# Antibody Fv variants against a DUF2922 domain-containing protein

Target, a DUF2922 domain-containing protein: MASEKFIVLQFKKNRGQIVPGEMRQASNAVSAEKIAAAMAPRVIGVAAYSVMVDEETGDMASPRLISQHGETTDIAA

Starting Fv, numbered sequentially along each chain: VH: QVQLQESGAGLVKPSETLSLTCGVAGGYIFFYSWSWIRQPPGKGLEWIGEIKPFGKTNYNPSLKSRVTISVDTSKSQFSLKLSSVTAADTAVYYCARLTKLSGRGVAFAYWGQGTLVTVSS VL: DIQMTQSPSILSASVGDRVTITCRASQSISNRLAWYQQKPGKAPTLVIYDASSLESGVPSRFSGTESGTEFTLTISSLQPDDFATYYCQQGSSLPYTFGQGTKLEIK

Computed backbone of the complex, before any changes:
């Protein structure tokens, strides 16, 4: 059984590459978007996503971009 | 282009804790499941355990009480601690990525180079 | 735990031979079977996943089949690069388990 989760992912520069950094959970899509917007002036990049999480295994799948700011990379690749 | 690299002490005394770190390059650590797998010299492979997104862990029951796997997404690293080691824990230790997110079955397409850990008094 | 039994333990063959390695699961694992190649001093590399699906970059002379709980890896025309140890692995249930290995040696 899978459930929808909402995350905010901060991006950083590591050895010239844009890579994921800290991740936060949010309670819903609106909250994820607000958190990302609030973080945007202080980070190189930030994005909010919804993801499907398998409740038994914890596997994440099907990321859907809600919003993004600054420099980010495609996490679905 | 995902690259995995194990690091840590190659010699551990009996009864102490084996500690290894896997550095992850060219990929995104938090969207995947990460495993530790070991191979005693000249022998077969044993799955130790895994850590999933959001921190869920699953451990081989044969090692369960002695294993801790953790992740540090800000450093793009995950780690293994194996407590109370004996000579039976001497092995090459591999970190590996499960490929379930790519639509494949449960298989390990990405492996580190492996690091030998010897348990000796 | 699901036990994976490989046969033979050692297989001697010549370049150009057709070789078959067998793996039997102690219970049903559906198609959740992977094959790995390992050369001395190196990590395993994935050859086959989901019993019969060829991993990207693996030569087409490799193939996998399943019948019930019996799985086979076949190399249709053995090349020098194929001499290695091969492991099967079930991915059906935790803990994931591997066969004991088959060493494929030059005759």
């Amino acid at each position: 059984m899978a459930s929808e989760k909402f995350i905010v992912l901060q991006f950083k520069k590591n050895r010239g590459q844009i890579v994921p950094g800290e991740m936060r959970q949010a309670s819903n899509a609106v909250s994820a978007e607000k958190i990302a917007a609030a973080m945007a002036p202080r980070v190189i990049g930030v994005a909010a996503y919804s993801v499907m999480v398998d409740e038994e295994t914890g596997d994440m799948a099907s990321p859907r971009l809600i919003s993004q700011h600054g420099e980010t990379t495609d996490i679905a690749a | 282009q995902v690259q995995l690299q194990e690091s840590g002490a190659g010699l551990v005394k009996p009864s102490e804790t084996l500690s290894l770190t896997c550095g992850v390059a060219g990929g995104y650590i938090f969207f995947y499941s990460w495993s530790w797998i070991r191979q005693p010299p000249g022998k077969g492979l044993e799955w130790i355990g895994e850590i999933k997104p959001f921190g869920k862990t699953n451990y081989n029951p044969s090692l369960k009480s002695r294993v801790t796997i953790s992740v540090d997404t800000s450093k793009s690293q995950f780690s293994l601690k194996l407590s109370s080691v004996t000579a039976a824990d001497t092995a090459v230790y591999y970190c590996a990525r499960l490929t379930k997110l790519s639509g494949r079955g449960v298989a390990f397409a990405y492996w580190g180079q492996g690091t030998l850990v010897t348990v000796s008094s | 735990d699901i036990q994976m039994t490989q046969s033979p333990s050692i297989l001697s063959a010549s370049v150009g031979d057709r070789v078959t390695i067998t793996c039997r699961a102690s219970q049903s694992i559906s198609n959740r079977l992977a094959w790995y190649q390992q050369k001395p001093g190196k990590a395993p590399t994935l050859v086959i996943y989901d019993a019969s699906s060829l991993e990207s970059g693996v030569p087409s002379r490799f193939s996998g089949t399943e019948s019930g709980t019996e799985f086979t890896l076949t190399i249709s025309s053995l090349q020098p690069d194929d001499f290695a140890t091969y492991y099967c692995q079930q991915g059906s249930s935790l803990p994931y388990t591997f066969g004991q290995g088959t060493k494929l040696e030059i005759k």

All structures and binding effects here are computed, and would take experiments to confirm.

1. Q: What does heavy-chain Pro53Tyr do in CDR-H2? A: It is predicted to weaken binding. Proline rests against target Met60, whereas tyrosine cannot be placed reliably, so its contacts offer no explanation. The starting design remains the template.

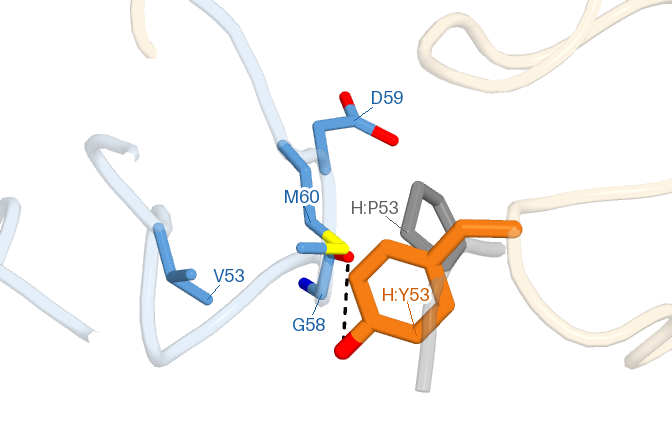
Heavy-chain Pro53Tyr, with the old side chain gray, the new one orange, and target Val53, Gly58, Asp59 and Met60 blue. These views use one predicted model apiece and draw its polar contacts as dashes; some don't hold up in repeat predictions, and the text doesn't count them.

2. Q: How does heavy-chain Phe30Gln fare in CDR-H1? A: The modelled interface improves greatly. Phenylalanine lies against target Met60, while glutamine meets target Met23 and hydrogen-bonds to the backbone of Pro20 and Gly21. Its amide probably suits exposed backbone groups that a phenyl ring cannot satisfy. Heavy-chain Phe31 also gains a backbone hydrogen bond with target Met60, although heavy-chain Ser74 loses its bond to target Lys12. Gln30 enters the template.

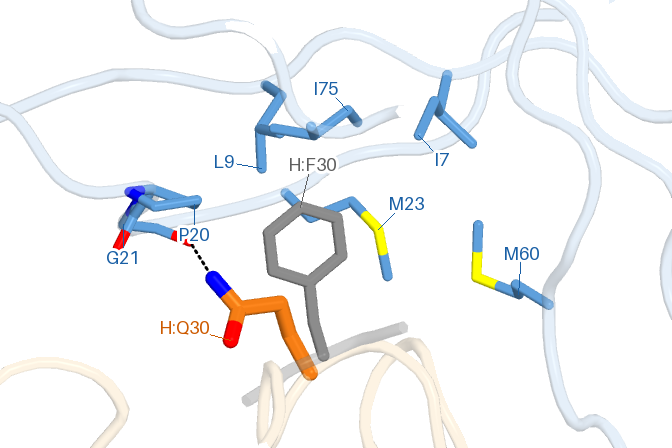
Heavy-chain Phe30Gln near target Pro20, Gly21, Met23 and Met60.

3. Q: What follows from heavy-chain Lys52Leu in CDR-H2? A: It is expected to hurt. Lysine hydrogen-bonds to the backbone of target Glu56 and Thr57. Leucine only grazes Thr57, and heavy-chain Val106 loses contact with target Glu56. The missing hydrogen-bond donor is a likely cause, and Lys52 stays.

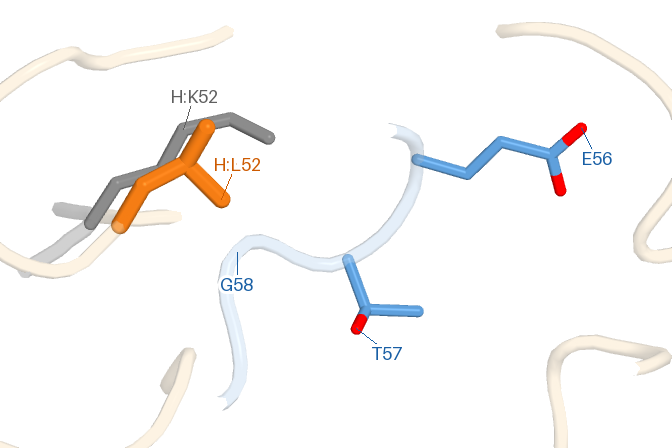
Heavy-chain Lys52Leu beside target Glu56, Thr57 and Gly58.

4. Q: What is the effect of heavy-chain Phe54Tyr in CDR-H2? A: Binding is predicted to be severely impaired. Phenylalanine nestles among target Ile7, Met23, Arg24, Gln25 and Met60, but the placement of tyrosine is uncertain. This largely nonpolar patch may have no room or partner for the added hydroxyl. The template is unchanged.

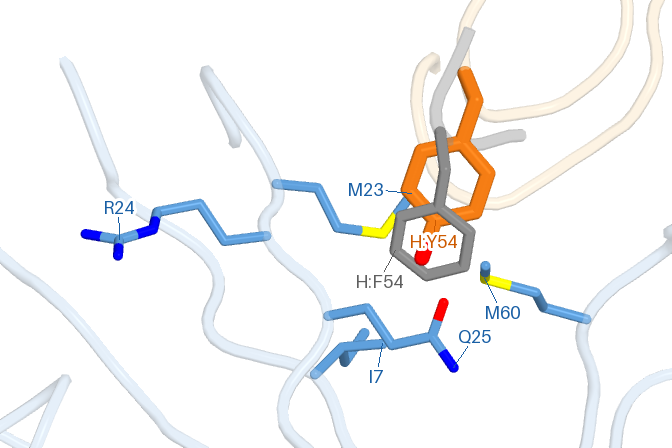
Heavy-chain Phe54Tyr among target Ile7, Met23, Arg24, Gln25 and Met60.

5. Q: How does heavy-chain Tyr32Arg in CDR-H1 compare with the template? A: It is superior by the score. Both side chains lie against target Asp59, but arginine also hydrogen-bonds to the backbone of target Met60. That added polar contact plausibly explains the gain, and Arg32 is carried forward.

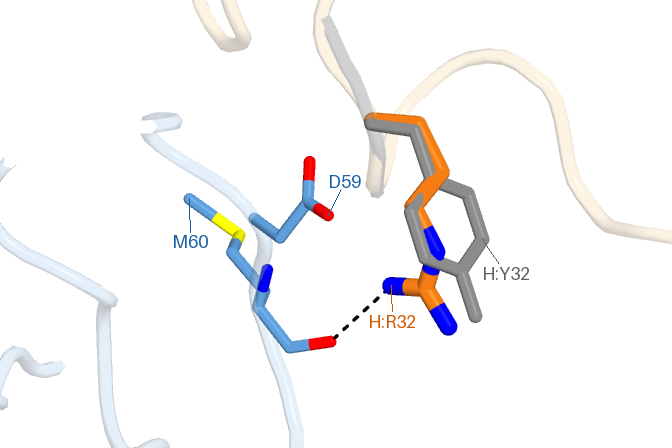
Heavy-chain Tyr32Arg beside target Asp59 and Met60.

6. Q: What happens with heavy-chain Phe31Gly in CDR-H1? A: The modelled interface deteriorates. Glycine keeps the backbone hydrogen bond with target Met60 but gives up the ring's packing against target Leu9, Met23, Met60 and Ile75. A new bond from heavy-chain Arg32 to the backbone of target Ala77 apparently cannot make up for the uncovered hydrophobic surface. Phe31 stays.

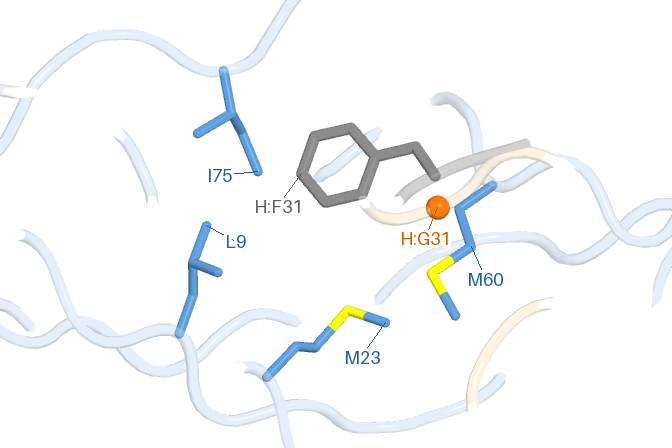
Heavy-chain Phe31Gly among target Leu9, Met23, Met60 and Ile75.

7. Q: What does heavy-chain Phe54Asn do? A: It is predicted to weaken binding greatly. Asparagine makes no lasting contact with the target patch around Met23 and Met60 that phenylalanine covers, probably because it is too small and polar. The binder shifts, and heavy-chain Lys100 loses its salt bridge to target Asp54. The substitution is dropped.

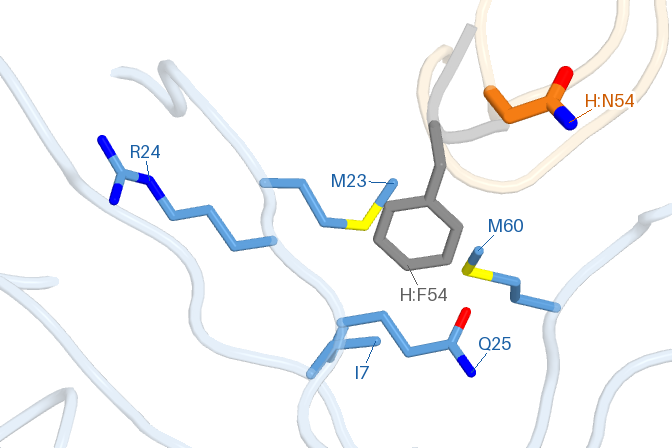
Heavy-chain Phe54Asn with target Ile7, Met23, Arg24, Gln25 and Met60.

8. Q: How does heavy-chain Arg32His fare? A: Predicted binding is about the same. Arginine's packing against target Asp59 and its bond to the Met60 backbone give way to a hydrogen bond from histidine to Asp59. This suggests that hydrogen bonding here matters more than a full positive charge. The template keeps Arg32.

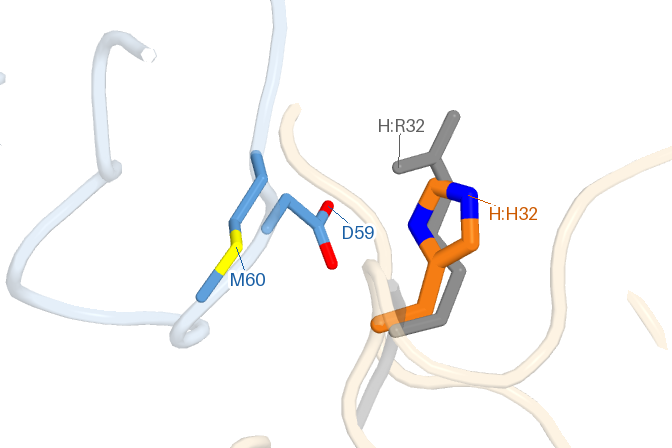
Heavy-chain Arg32His beside target Asp59 and Met60.

9. Q: What comes of heavy-chain Gln30Thr? A: The variant is far inferior by the score. Glutamine hydrogen-bonds to the backbone of target Gly21, whereas threonine merely brushes target Leu9, Gly21 and Met23. The salt bridge from heavy-chain Lys100 to target Asp54 also disappears. Polarity seems insufficient without glutamine's reach, and Gln30 stays.

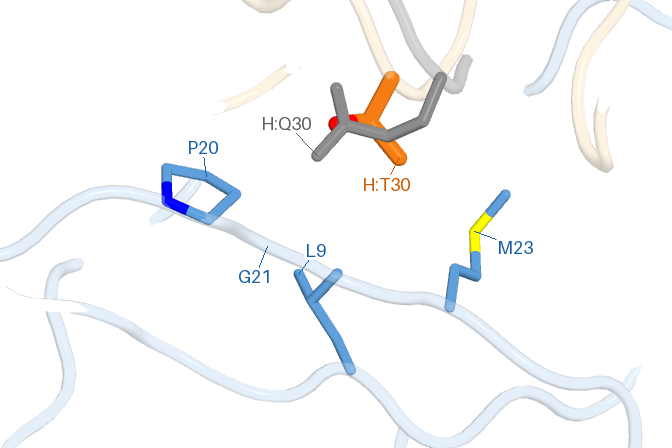
Heavy-chain Gln30Thr near target Leu9, Pro20, Gly21 and Met23.

10. Q: What is the effect of heavy-chain Phe31Met? A: It is predicted to impair binding. Methionine preserves the backbone hydrogen bond and the packing against target Met60 and Ile75, but loses target Leu9 and Met23. A flexible chain probably fills this hydrophobic site less fully than a broad ring. Neighbouring residues both gain and lose contacts, and the template is unchanged.

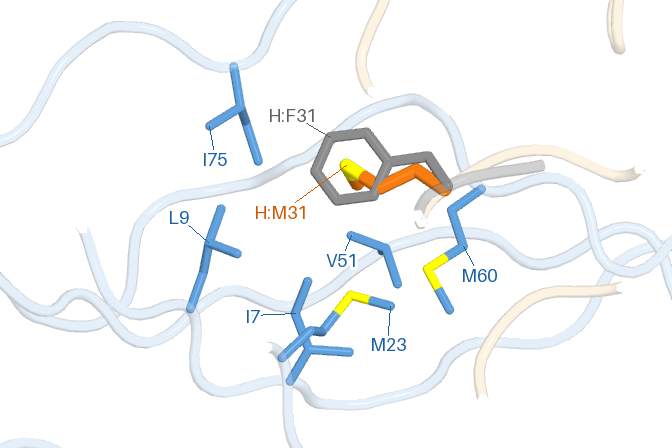
Heavy-chain Phe31Met among target Ile7, Leu9, Met23, Val51, Met60 and Ile75.

11. Q: What happens with heavy-chain Val106Leu in CDR-H3? A: It is expected to help. Valine touches target Glu56 and Thr57, and leucine only Glu56. However, heavy-chain Lys52 now rests against target Thr57, and heavy-chain Lys100 gains a salt bridge to target Glu56. The longer side chain may seat this acidic target loop better against the lysines. Leu106 joins the template.

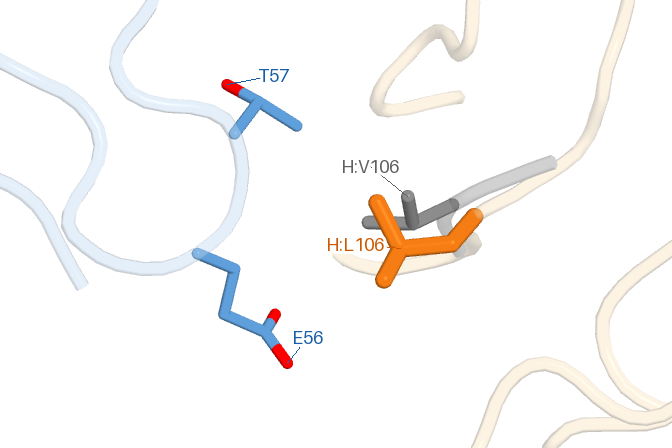
Heavy-chain Val106Leu beside target Glu56 and Thr57.

12. Q: What does heavy-chain Leu106Ser do? A: The modelled interface deteriorates sharply. Leucine's contact with target Glu56 is lost, serine finds no stable replacement, and heavy-chain Arg97 loses its salt bridge to target Asp59. Nonpolar bulk here appears to support the surrounding charge pairs. Leu106 stays.

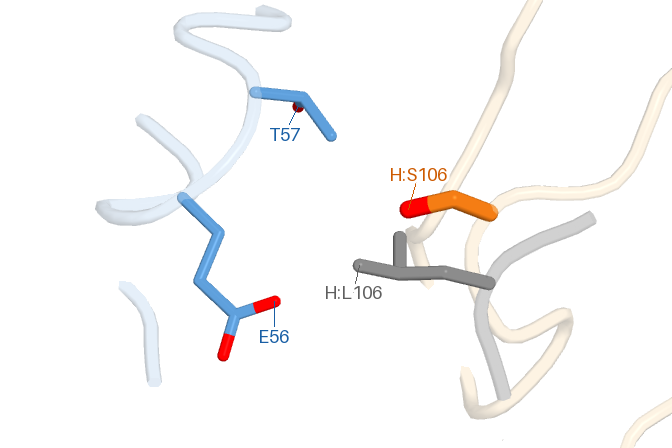
Heavy-chain Leu106Ser beside target Glu56 and Thr57.

13. Q: How does heavy-chain Leu98Glu fare in CDR-H3? A: It is expected to hurt considerably. Leucine only skims target Thr57 and Asp59, and glutamate only Asp59. Despite some new contacts elsewhere, heavy-chain Arg97 loses its salt bridge to target Asp59, and heavy-chain Leu106 leaves target Glu56. Leucine may help shape CDR-H3, and a negative charge near the acidic loop could add repulsion. The template is unchanged.

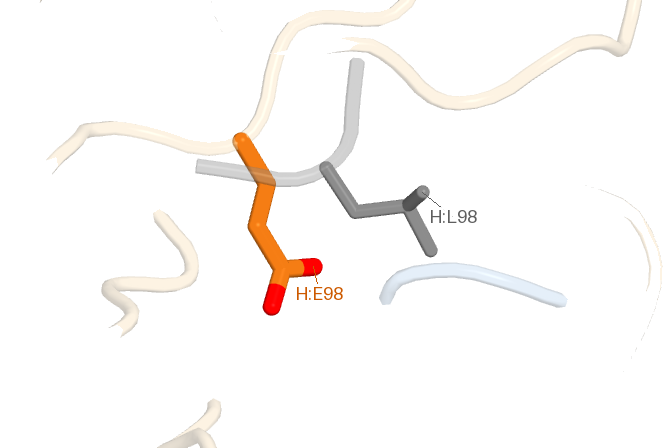
Heavy-chain Leu98Glu, with no target residue close enough to draw.

14. Q: What does heavy-chain Phe31Gly do now that the template carries Leu106? A: It is predicted to weaken binding greatly. As in round 6, the backbone bond survives while the ring's packing, here against target Met23, Met60 and Ile75, is lost. The contacts do not explain why the cost is larger this time. Phe31 stays.

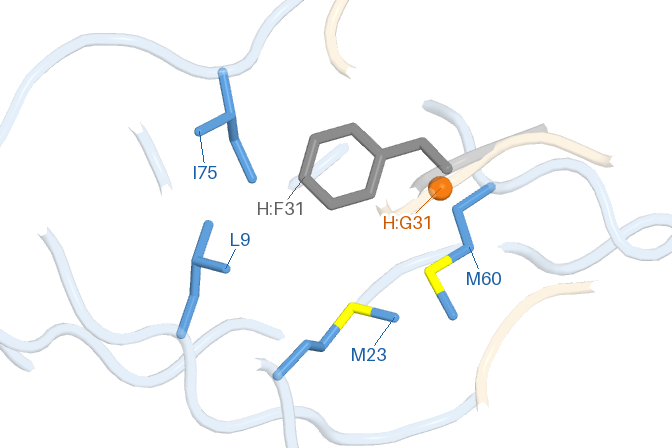
Heavy-chain Phe31Gly with target Leu9, Met23, Met60 and Ile75.

15. Q: How does heavy-chain Pro53Gln compare with the template? A: It is inferior by the score. Glutamine retains proline's contacts with target Gly58 and Met60 and adds target Val53. However, heavy-chain Tyr28 and Lys52 lose their packing against target Ile75 and Thr57, respectively. Together with round 1, this suggests that proline's rigidity holds CDR-H2 in a useful shape. Pro53 is retained.

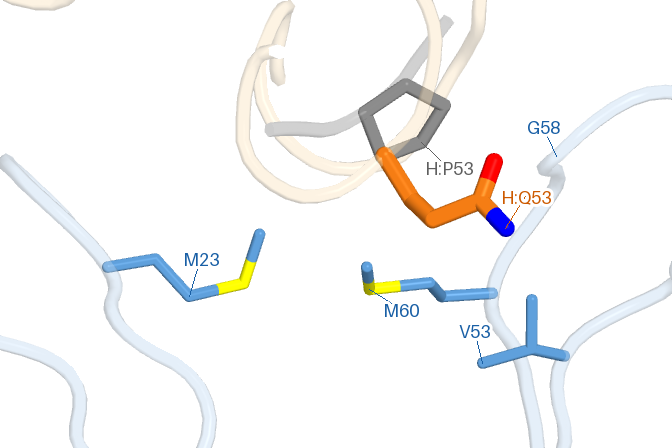
Heavy-chain Pro53Gln near target Met23, Val53, Gly58 and Met60.

16. Q: What follows from heavy-chain Lys52Ser? A: The modelled interface deteriorates. Lysine lies along target Thr57 and hydrogen-bonds to the Glu56 backbone, while serine scarcely reaches Thr57. With round 3, this points to a need for both length and a donor at the tip. Lys52 stays.

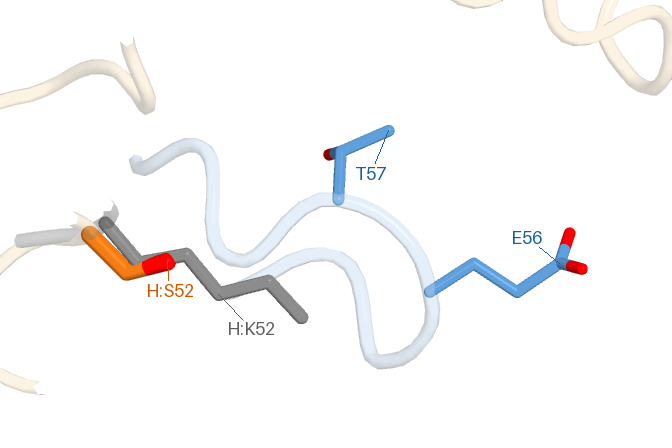
Heavy-chain Lys52Ser beside target Glu56 and Thr57.

17. Q: What comes of heavy-chain Leu98His? A: It is predicted to impair binding severely. Like leucine, histidine has only marginal contact with target Asp59, yet the salt bridges from heavy-chain Arg97 to target Asp59 and from heavy-chain Lys100 to target Glu56 both break. Since glutamate also disturbs its neighbours, leucine's role is probably structural. It remains in the template.

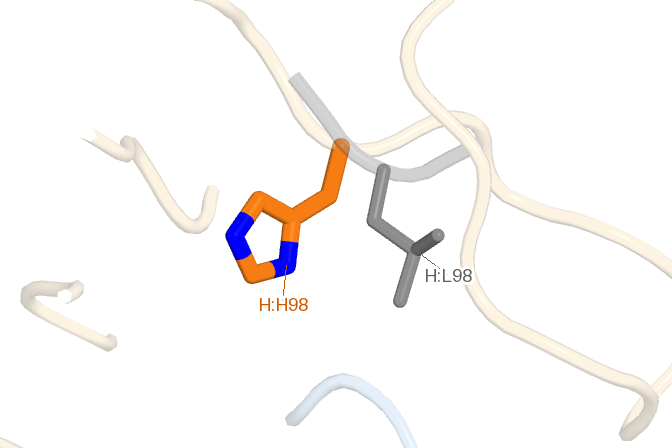
Heavy-chain Leu98His, with no target residue near enough to show.

18. Q: What is the effect of heavy-chain Phe54Leu? A: It is predicted to strengthen binding. Leucine gives up target Ile7 but keeps Met23, Arg24, Gln25 and Met60, and heavy-chain Gln30 gains a hydrogen bond to the backbone of target Pro20. Given the tyrosine and asparagine results, the patch seems to prefer a compact nonpolar side chain, with no need for a ring. Leu54 enters the template.

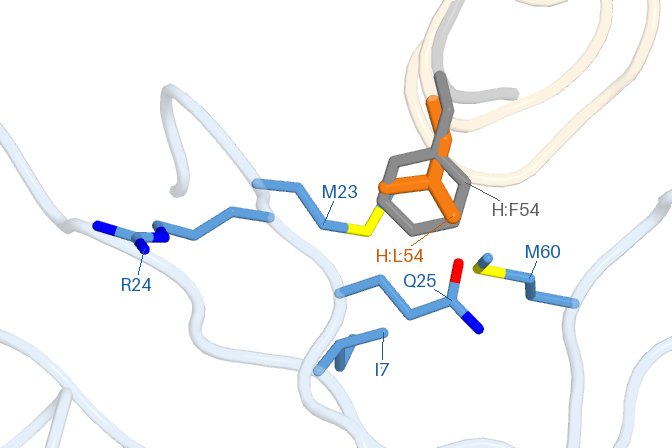
Heavy-chain Phe54Leu among target Ile7, Met23, Arg24, Gln25 and Met60.

The best design overall carries heavy-chain Phe30Gln + Tyr32Arg + Phe54Leu + Val106Leu. It is far superior to the start by the score, and its interface is modelled with confidence.

Final Fv: VH: QVQLQESGAGLVKPSETLSLTCGVAGGYIQFRSWSWIRQPPGKGLEWIGEIKPLGKTNYNPSLKSRVTISVDTSKSQFSLKLSSVTAADTAVYYCARLTKLSGRGLAFAYWGQGTLVTVSS VL: DIQMTQSPSILSASVGDRVTITCRASQSISNRLAWYQQKPGKAPTLVIYDASSLESGVPSRFSGTESGTEFTLTISSLQPDDFATYYCQQGSSLPYTFGQGTKLEIK

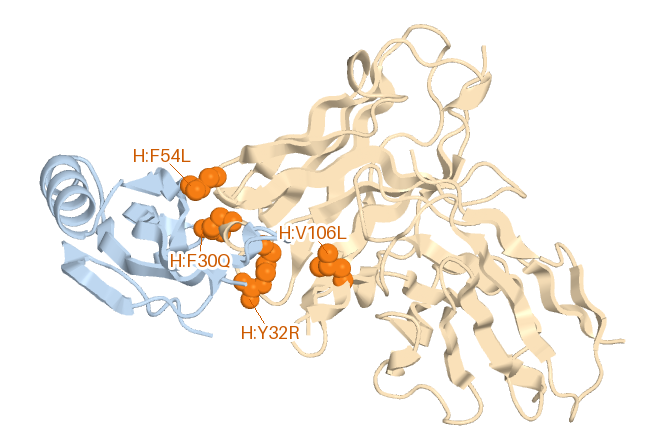
The whole final complex, with the target pale blue, the binder pale orange and the side chains that differ from the start as orange spheres.

Against this target, the predictions favor nonpolar cover for the surface around Met23 and Met60, using phenylalanine at heavy-chain 31, leucine at 54 and proline at 53. Around it they favor hydrogen bonds to the target backbone from long side chains: glutamine at heavy-chain 30, lysine at 52 and arginine at 32, where histidine does about as well by bonding to target Asp59.

The target's acidic residues pair with positive charges in the model: Asp59 with heavy-chain Arg97, Asp54 and Glu56 with heavy-chain Lys100, and Glu56 also with light-chain Arg32. These binder residues are not themselves varied, but leucines at heavy-chain 98 and 106 appear to support the heavy-chain pairs.

On the heavy chain, the predictions disfavor phenylalanine or threonine at 30, glycine or methionine at 31, leucine or serine at 52, tyrosine or glutamine at 53, and polar side chains at 54, 98 or 106.